# Reshaping a minibinder against a RelE/ParE family toxin

The binder covers a mostly helical surface where aromatic and aliphatic side chains lie among acidic ones. That surface belongs to a type II toxin-antitoxin system RelE/ParE family toxin from Capnocytophaga leadbetteri.

Target sequence: MEETIRELKVSWSSEAEIQYYDILLFWIERTKSEKYSEQIESEVTKIIQTLKDFPRIGAIYQRKGVRRVIVLFHFSVFYRILEEKNEIEIVAFWDNRNDPRKLNL

Starting binder, 79 residues: SPAEEAYNAAIKVIENFIRELEEEEDEGEDSEPIEIIIRIAKRFLKILKKLPPKQAVKVARLALRILRDMARRKAEQAQ

The structures and outcomes here are computed predictions, not measurements. Each round alters the template, meaning the best design so far. Target residues are always labelled as such; all others belong to the binder, which meets the target mainly through helices 2 and 3.

## Round 1: K58I

K58, in helix 3, rests against target E34. Swap in K58I and the binder is predicted to bind much like the template, which stays. Isoleucine keeps the contact, suggesting that the positive charge is dispensable here.

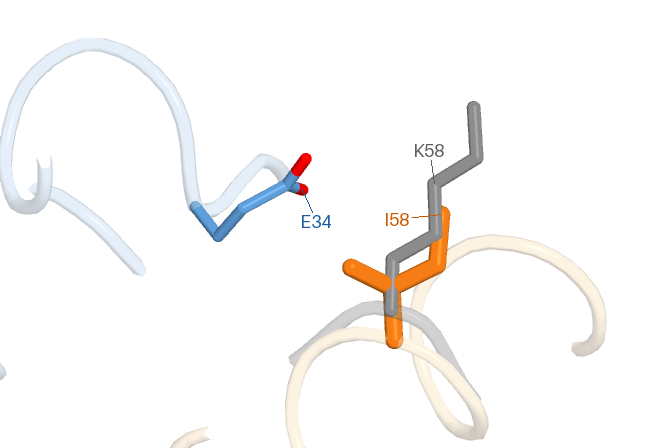
K58I beside target E34, with the old side chain gray, the new one orange and target residues blue. These views use one predicted model apiece and draw its polar contacts as dashes; only those that persist from model to model count as bonds in the text.

## Round 2: I40W and I47Y

In helix 2, I40 packs against target Y21 and L25, and I47 against target L25 and E29. The verdict on I40W with I47Y is sharply reduced predicted binding. No reliable pose emerges, perhaps because the rings crowd target L25, and both are discarded.

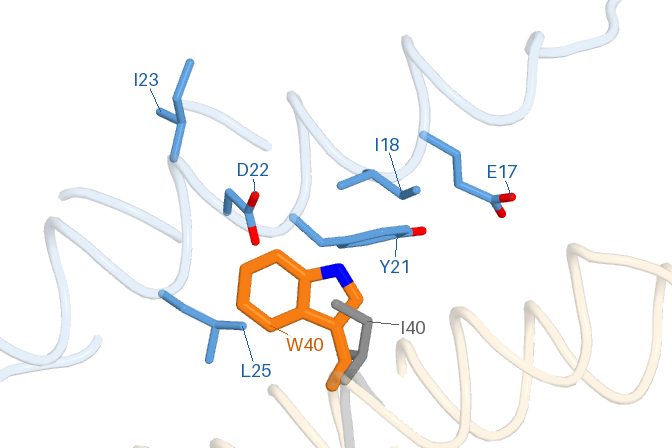
I40W, overlaid on the earlier pose, with target E17, I18, Y21, D22, I23 and L25.

## Round 3: L62A and R65N

In helix 3, L62 touches target E38, while R65 forms salt bridges with target E38 and E41. Model output for L62A with R65N: severely impaired binding, so the template stands. The complex is uncertain, but lost bulk and lost charge are both plausible causes.

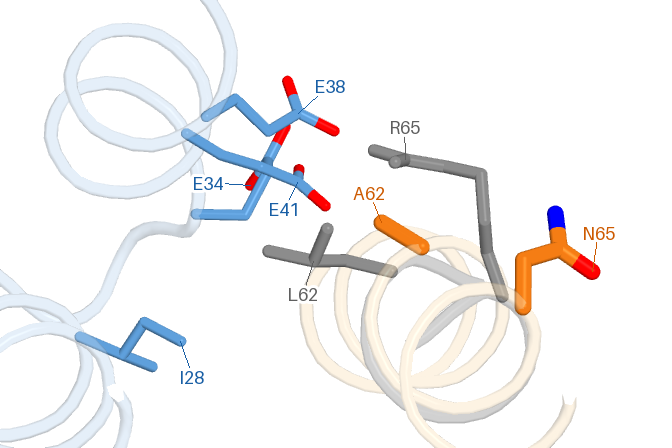
L62A and R65N, overlaid on the earlier pose, with target I28, E34, E38 and E41.

## Round 4: I47Y and V59Y

I47 contacts target L25 and E29; V59, in helix 3, contacts target I28 and E34. Swap in I47Y and V59Y and the binder ends up far weaker in the prediction. The pair is dropped. No dependable placement is found, and either tyrosine may be too large.

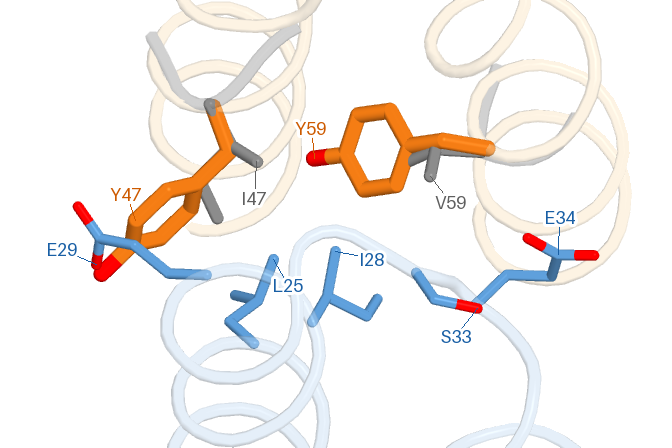
I47Y and V59Y, overlaid on the earlier pose, with target L25, I28, E29, S33 and E34.

## Round 5: I36Y and R43P

In helix 2, I36 covers target S14 and I18, and R43 pairs with target D22 while touching target L25. The verdict on I36Y with R43P is much poorer predicted binding, and neither is kept. Y36 retains target I18 and hydrogen-bonds to target D22, but P43 makes no lasting contact. Proline removes the salt bridge and may distort the helix, which could explain why I40 and I47 also lose contacts.

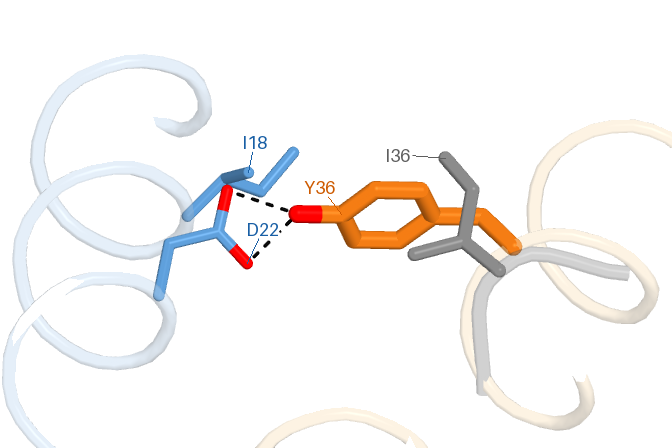
I36Y with target I18 and D22, the old binder overlaid on the new pose.

## Round 6: R39N and V59F

R39, in helix 2, only grazes target I18, while V59 lies against target I28 and E34. Model output for R39N with V59F: greatly impaired binding, leaving the template unchanged. N39 has no stable partner, and F59 meets target L25 and I28. The ring may push neighbours aside, since I40, K50 and L51 lose contacts.

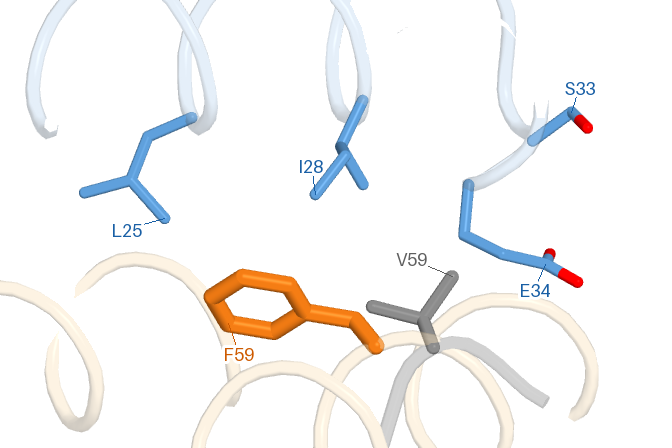
V59F among target L25, I28, S33 and E34.

## Round 7: I37M

I37, in helix 2, has no persistent target contact. Swap in I37M and predicted binding stays about level, so isoleucine remains. Methionine does not engage the target either, which probably explains the tolerance.

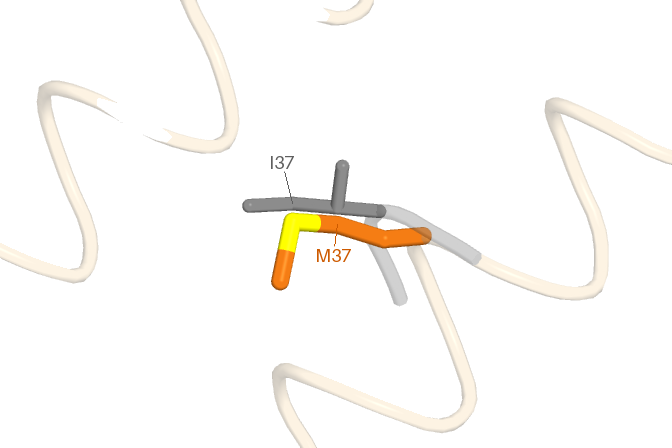
I37M, with no target residue near enough to draw.

## Round 8: R39A and R65I

R39 brushes target I18, and R65 bridges target E38 and E41. The verdict on R39A with R65I is a steep fall in predicted binding, and the pair is rejected. Neither new residue holds onto the target. The lost salt bridges are the likelier cause, though R39A may contribute.

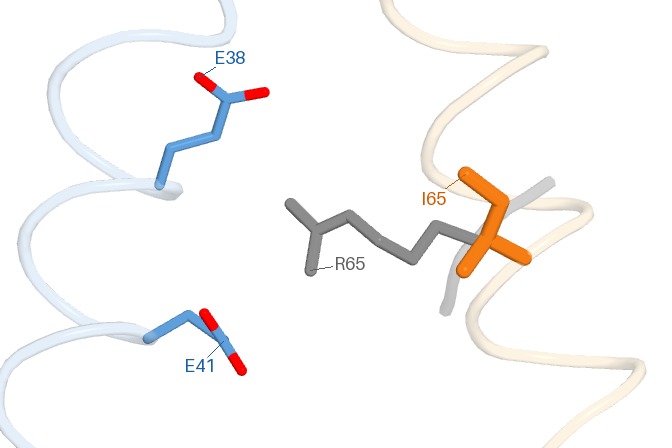
R65I with target E38 and E41.

## Round 9: V59R and R73I

V59 contacts target I28 and E34, and R73, further along helix 3, pairs with target E17. Model output for V59R with R73I: heavily impaired binding, so both are set aside. The pose is unreliable. A long, charged residue may fit poorly against target I28, and isoleucine cannot replace an ion pair.

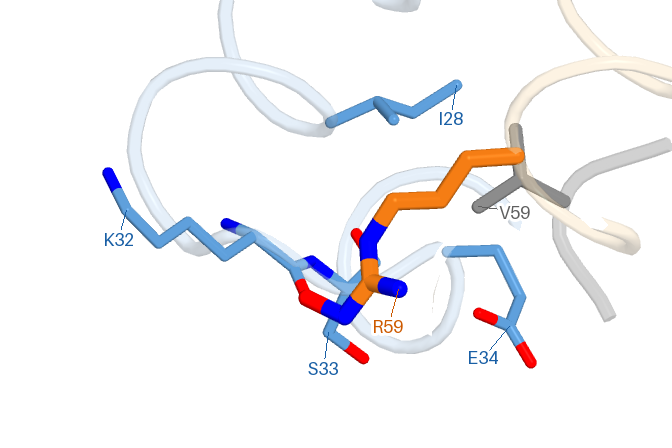
V59R near target I28, K32, S33 and E34.

## Round 10: I40V

I40 spans target Y21 and L25. Swap in I40V and the result is a stronger predicted binder, which becomes the template. Valine touches only target Y21, the salt bridges from K50 and K74 disappear, and D69 approaches the like-charged target E41. These contacts do not explain the gain; possibly the smaller side chain lets the helices settle better.

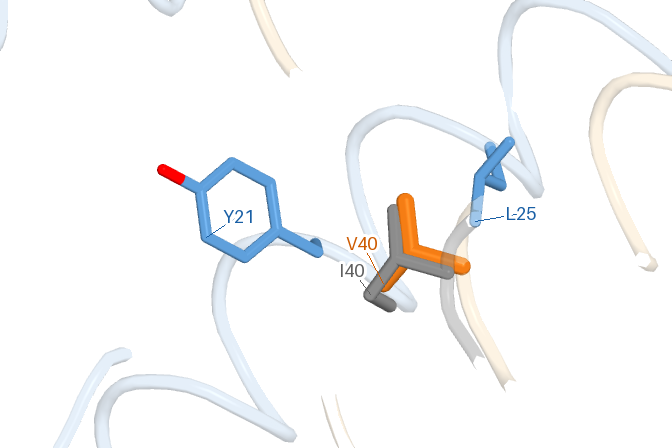
I40V beside target Y21 and L25.

## Round 11: F44Y and L62I

F44, in helix 2, packs against target L25 and I28; L62 now touches target E34 and E38. The verdict on F44Y with L62I is drastically reduced predicted binding, and neither carries forward. With no trustworthy pose, the suspects are a hydroxyl in a nonpolar patch and isoleucine's different branching.

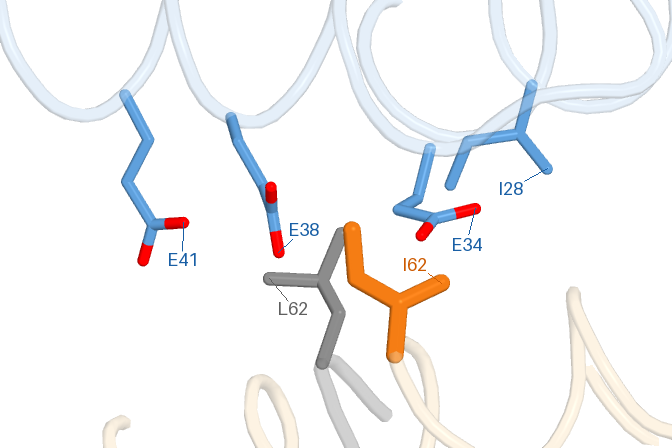
L62I with target I28, E34, E38 and E41.

## Round 12: Q55F and R65Q

Q55, in helix 3, skims target K32, S33 and E34, while R65 pairs with target E38 and E41. Model output for Q55F with R65Q: far weaker binding, so the template holds. The complex is poorly defined. Removing R65's charge again coincides with a large loss, though phenylalanine may share the blame.

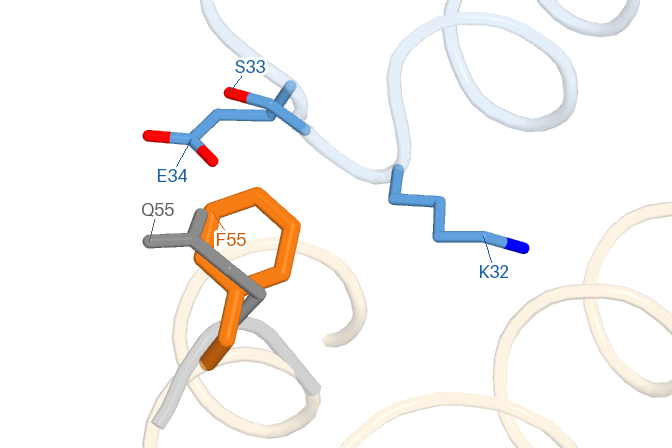
Q55F, overlaid on the earlier pose, with target K32, S33 and E34.

## Round 13: I36Y and F44W

I36 sits on target S14 and I18, and F44 on target L25 and I28. Swap in I36Y and F44W and expected binding drops steeply; both are abandoned. No convincing pose forms, perhaps because these sites lack room for larger side chains.

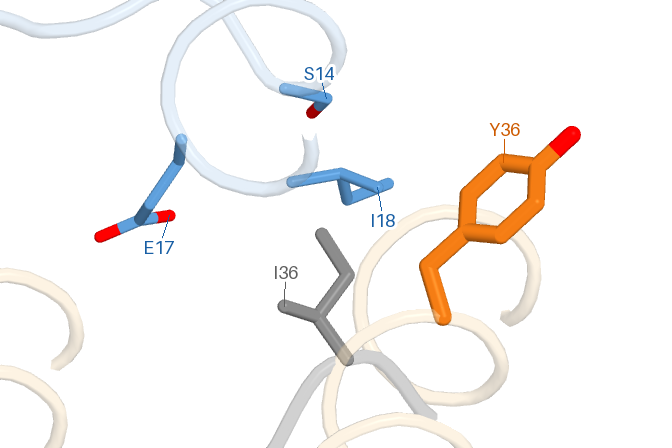
I36Y near target S14, E17 and I18.

## Round 14: K58S and Q77A

K58 leans on target E34, while Q77, late in helix 3, has no regular partner on the target. The verdict on K58S with Q77A is improved predicted binding, and both enter the template. S58 only grazes target E34, and A77 stays clear. V59 gains target S33, while R65 loses its bridge to target E38. A shorter residue at 58 may ease the fit, or alanine may stabilize the helix; the effects cannot be separated.

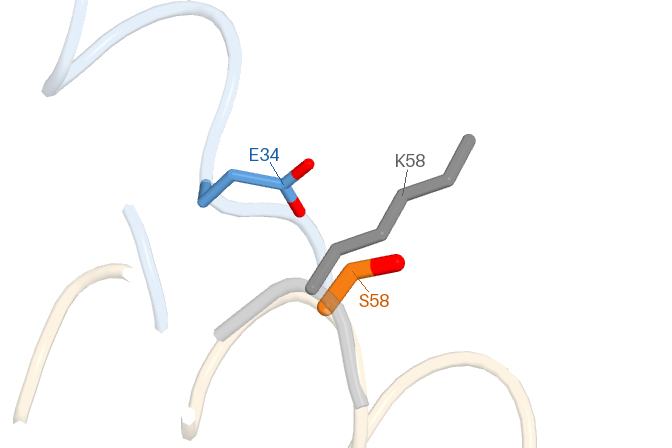
K58S beside target E34.

## Round 15: Q55E

Q55 now makes only glancing contact with target K32. Model output for Q55E: essentially unaltered binding, so glutamine stays. Glutamate is just as peripheral and forms no salt bridge with that lysine.

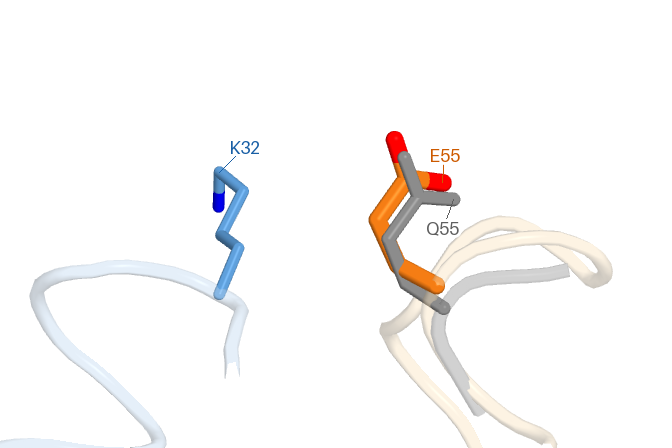
Q55E beside target K32.

## Round 16: R39A and L62Q

In this template, R39 forms a salt bridge with target D22, and L62 contacts target E34 and E38. Swap in R39A and L62Q and the modelled binder ends up much weaker, so neither is retained. Q62 keeps leucine's contacts and adds hydrogen bonds to target S37 and E41, but A39 leaves target D22. That loss, or the cost of burying a polar amide, may outweigh the new bonds.

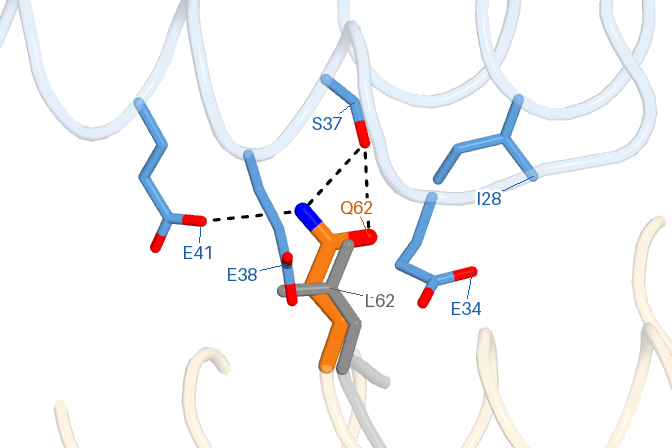
L62Q among target I28, E34, S37, E38 and E41.

## Round 17: R39Y and L62Y

R39 again starts paired with target D22, and L62 against target E34 and E38. The verdict on R39Y with L62Y is improved predicted binding, and both are adopted. Y39 packs against target D22 and hydrogen-bonds to it. Y62 spreads across target I28, E34, S37 and E38, with a hydrogen bond to target E41. Tyrosine plausibly suits these sites by combining a broad ring with a hydroxyl for carboxylates, though neither substitution is tested alone.

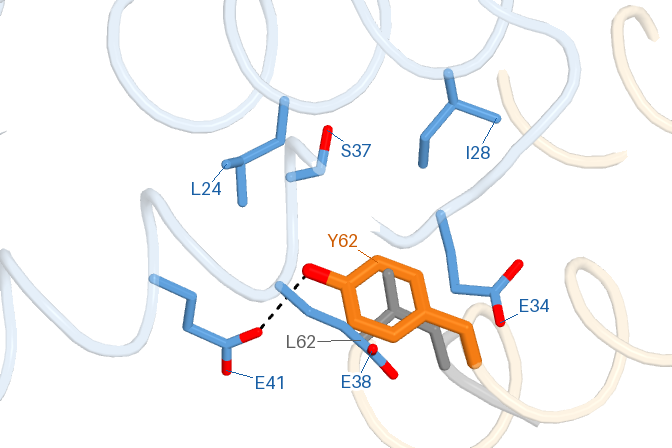
L62Y among target L24, I28, E34, S37, E38 and E41.

## What the predictions favor

The best design carries R39Y, I40V, K58S, L62Y and Q77A. It is predicted to bind far better than the start, with a confidently modelled interface.

Final binder: SPAEEAYNAAIKVIENFIRELEEEEDEGEDSEPIEIIIYVAKRFLKILKKLPPKQAVSVARYALRILRDMARRKAEAAQ

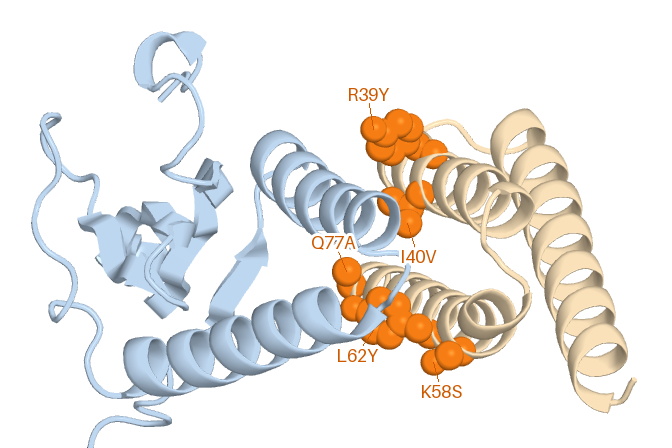
The final complex, with the target pale blue, the binder pale orange and side chains that differ from the start as orange spheres.

Over target I18, Y21, L25 and I28, the predictions favor closely fitting nonpolar residues: I36, V40, F44, I47 and V59, with I66 and M70 also resting on target Y21. Every variant enlarging 36, 40, 44, 47 or 59 fares much worse, although each carries a second substitution.

At the acidic sites, the favored design offers target D22 both Y39 and R43, and target E41 both Y62 and R65. Serine suffices at 58, where it finally hydrogen-bonds to target E34, while 37 and 55 tolerate the single substitutions tried.

The predictions argue against crowding the nonpolar patch, placing proline in helix 2 or removing the charge at 65. They favor compact side chains over that patch, with tyrosines and arginines meeting the carboxylates around it.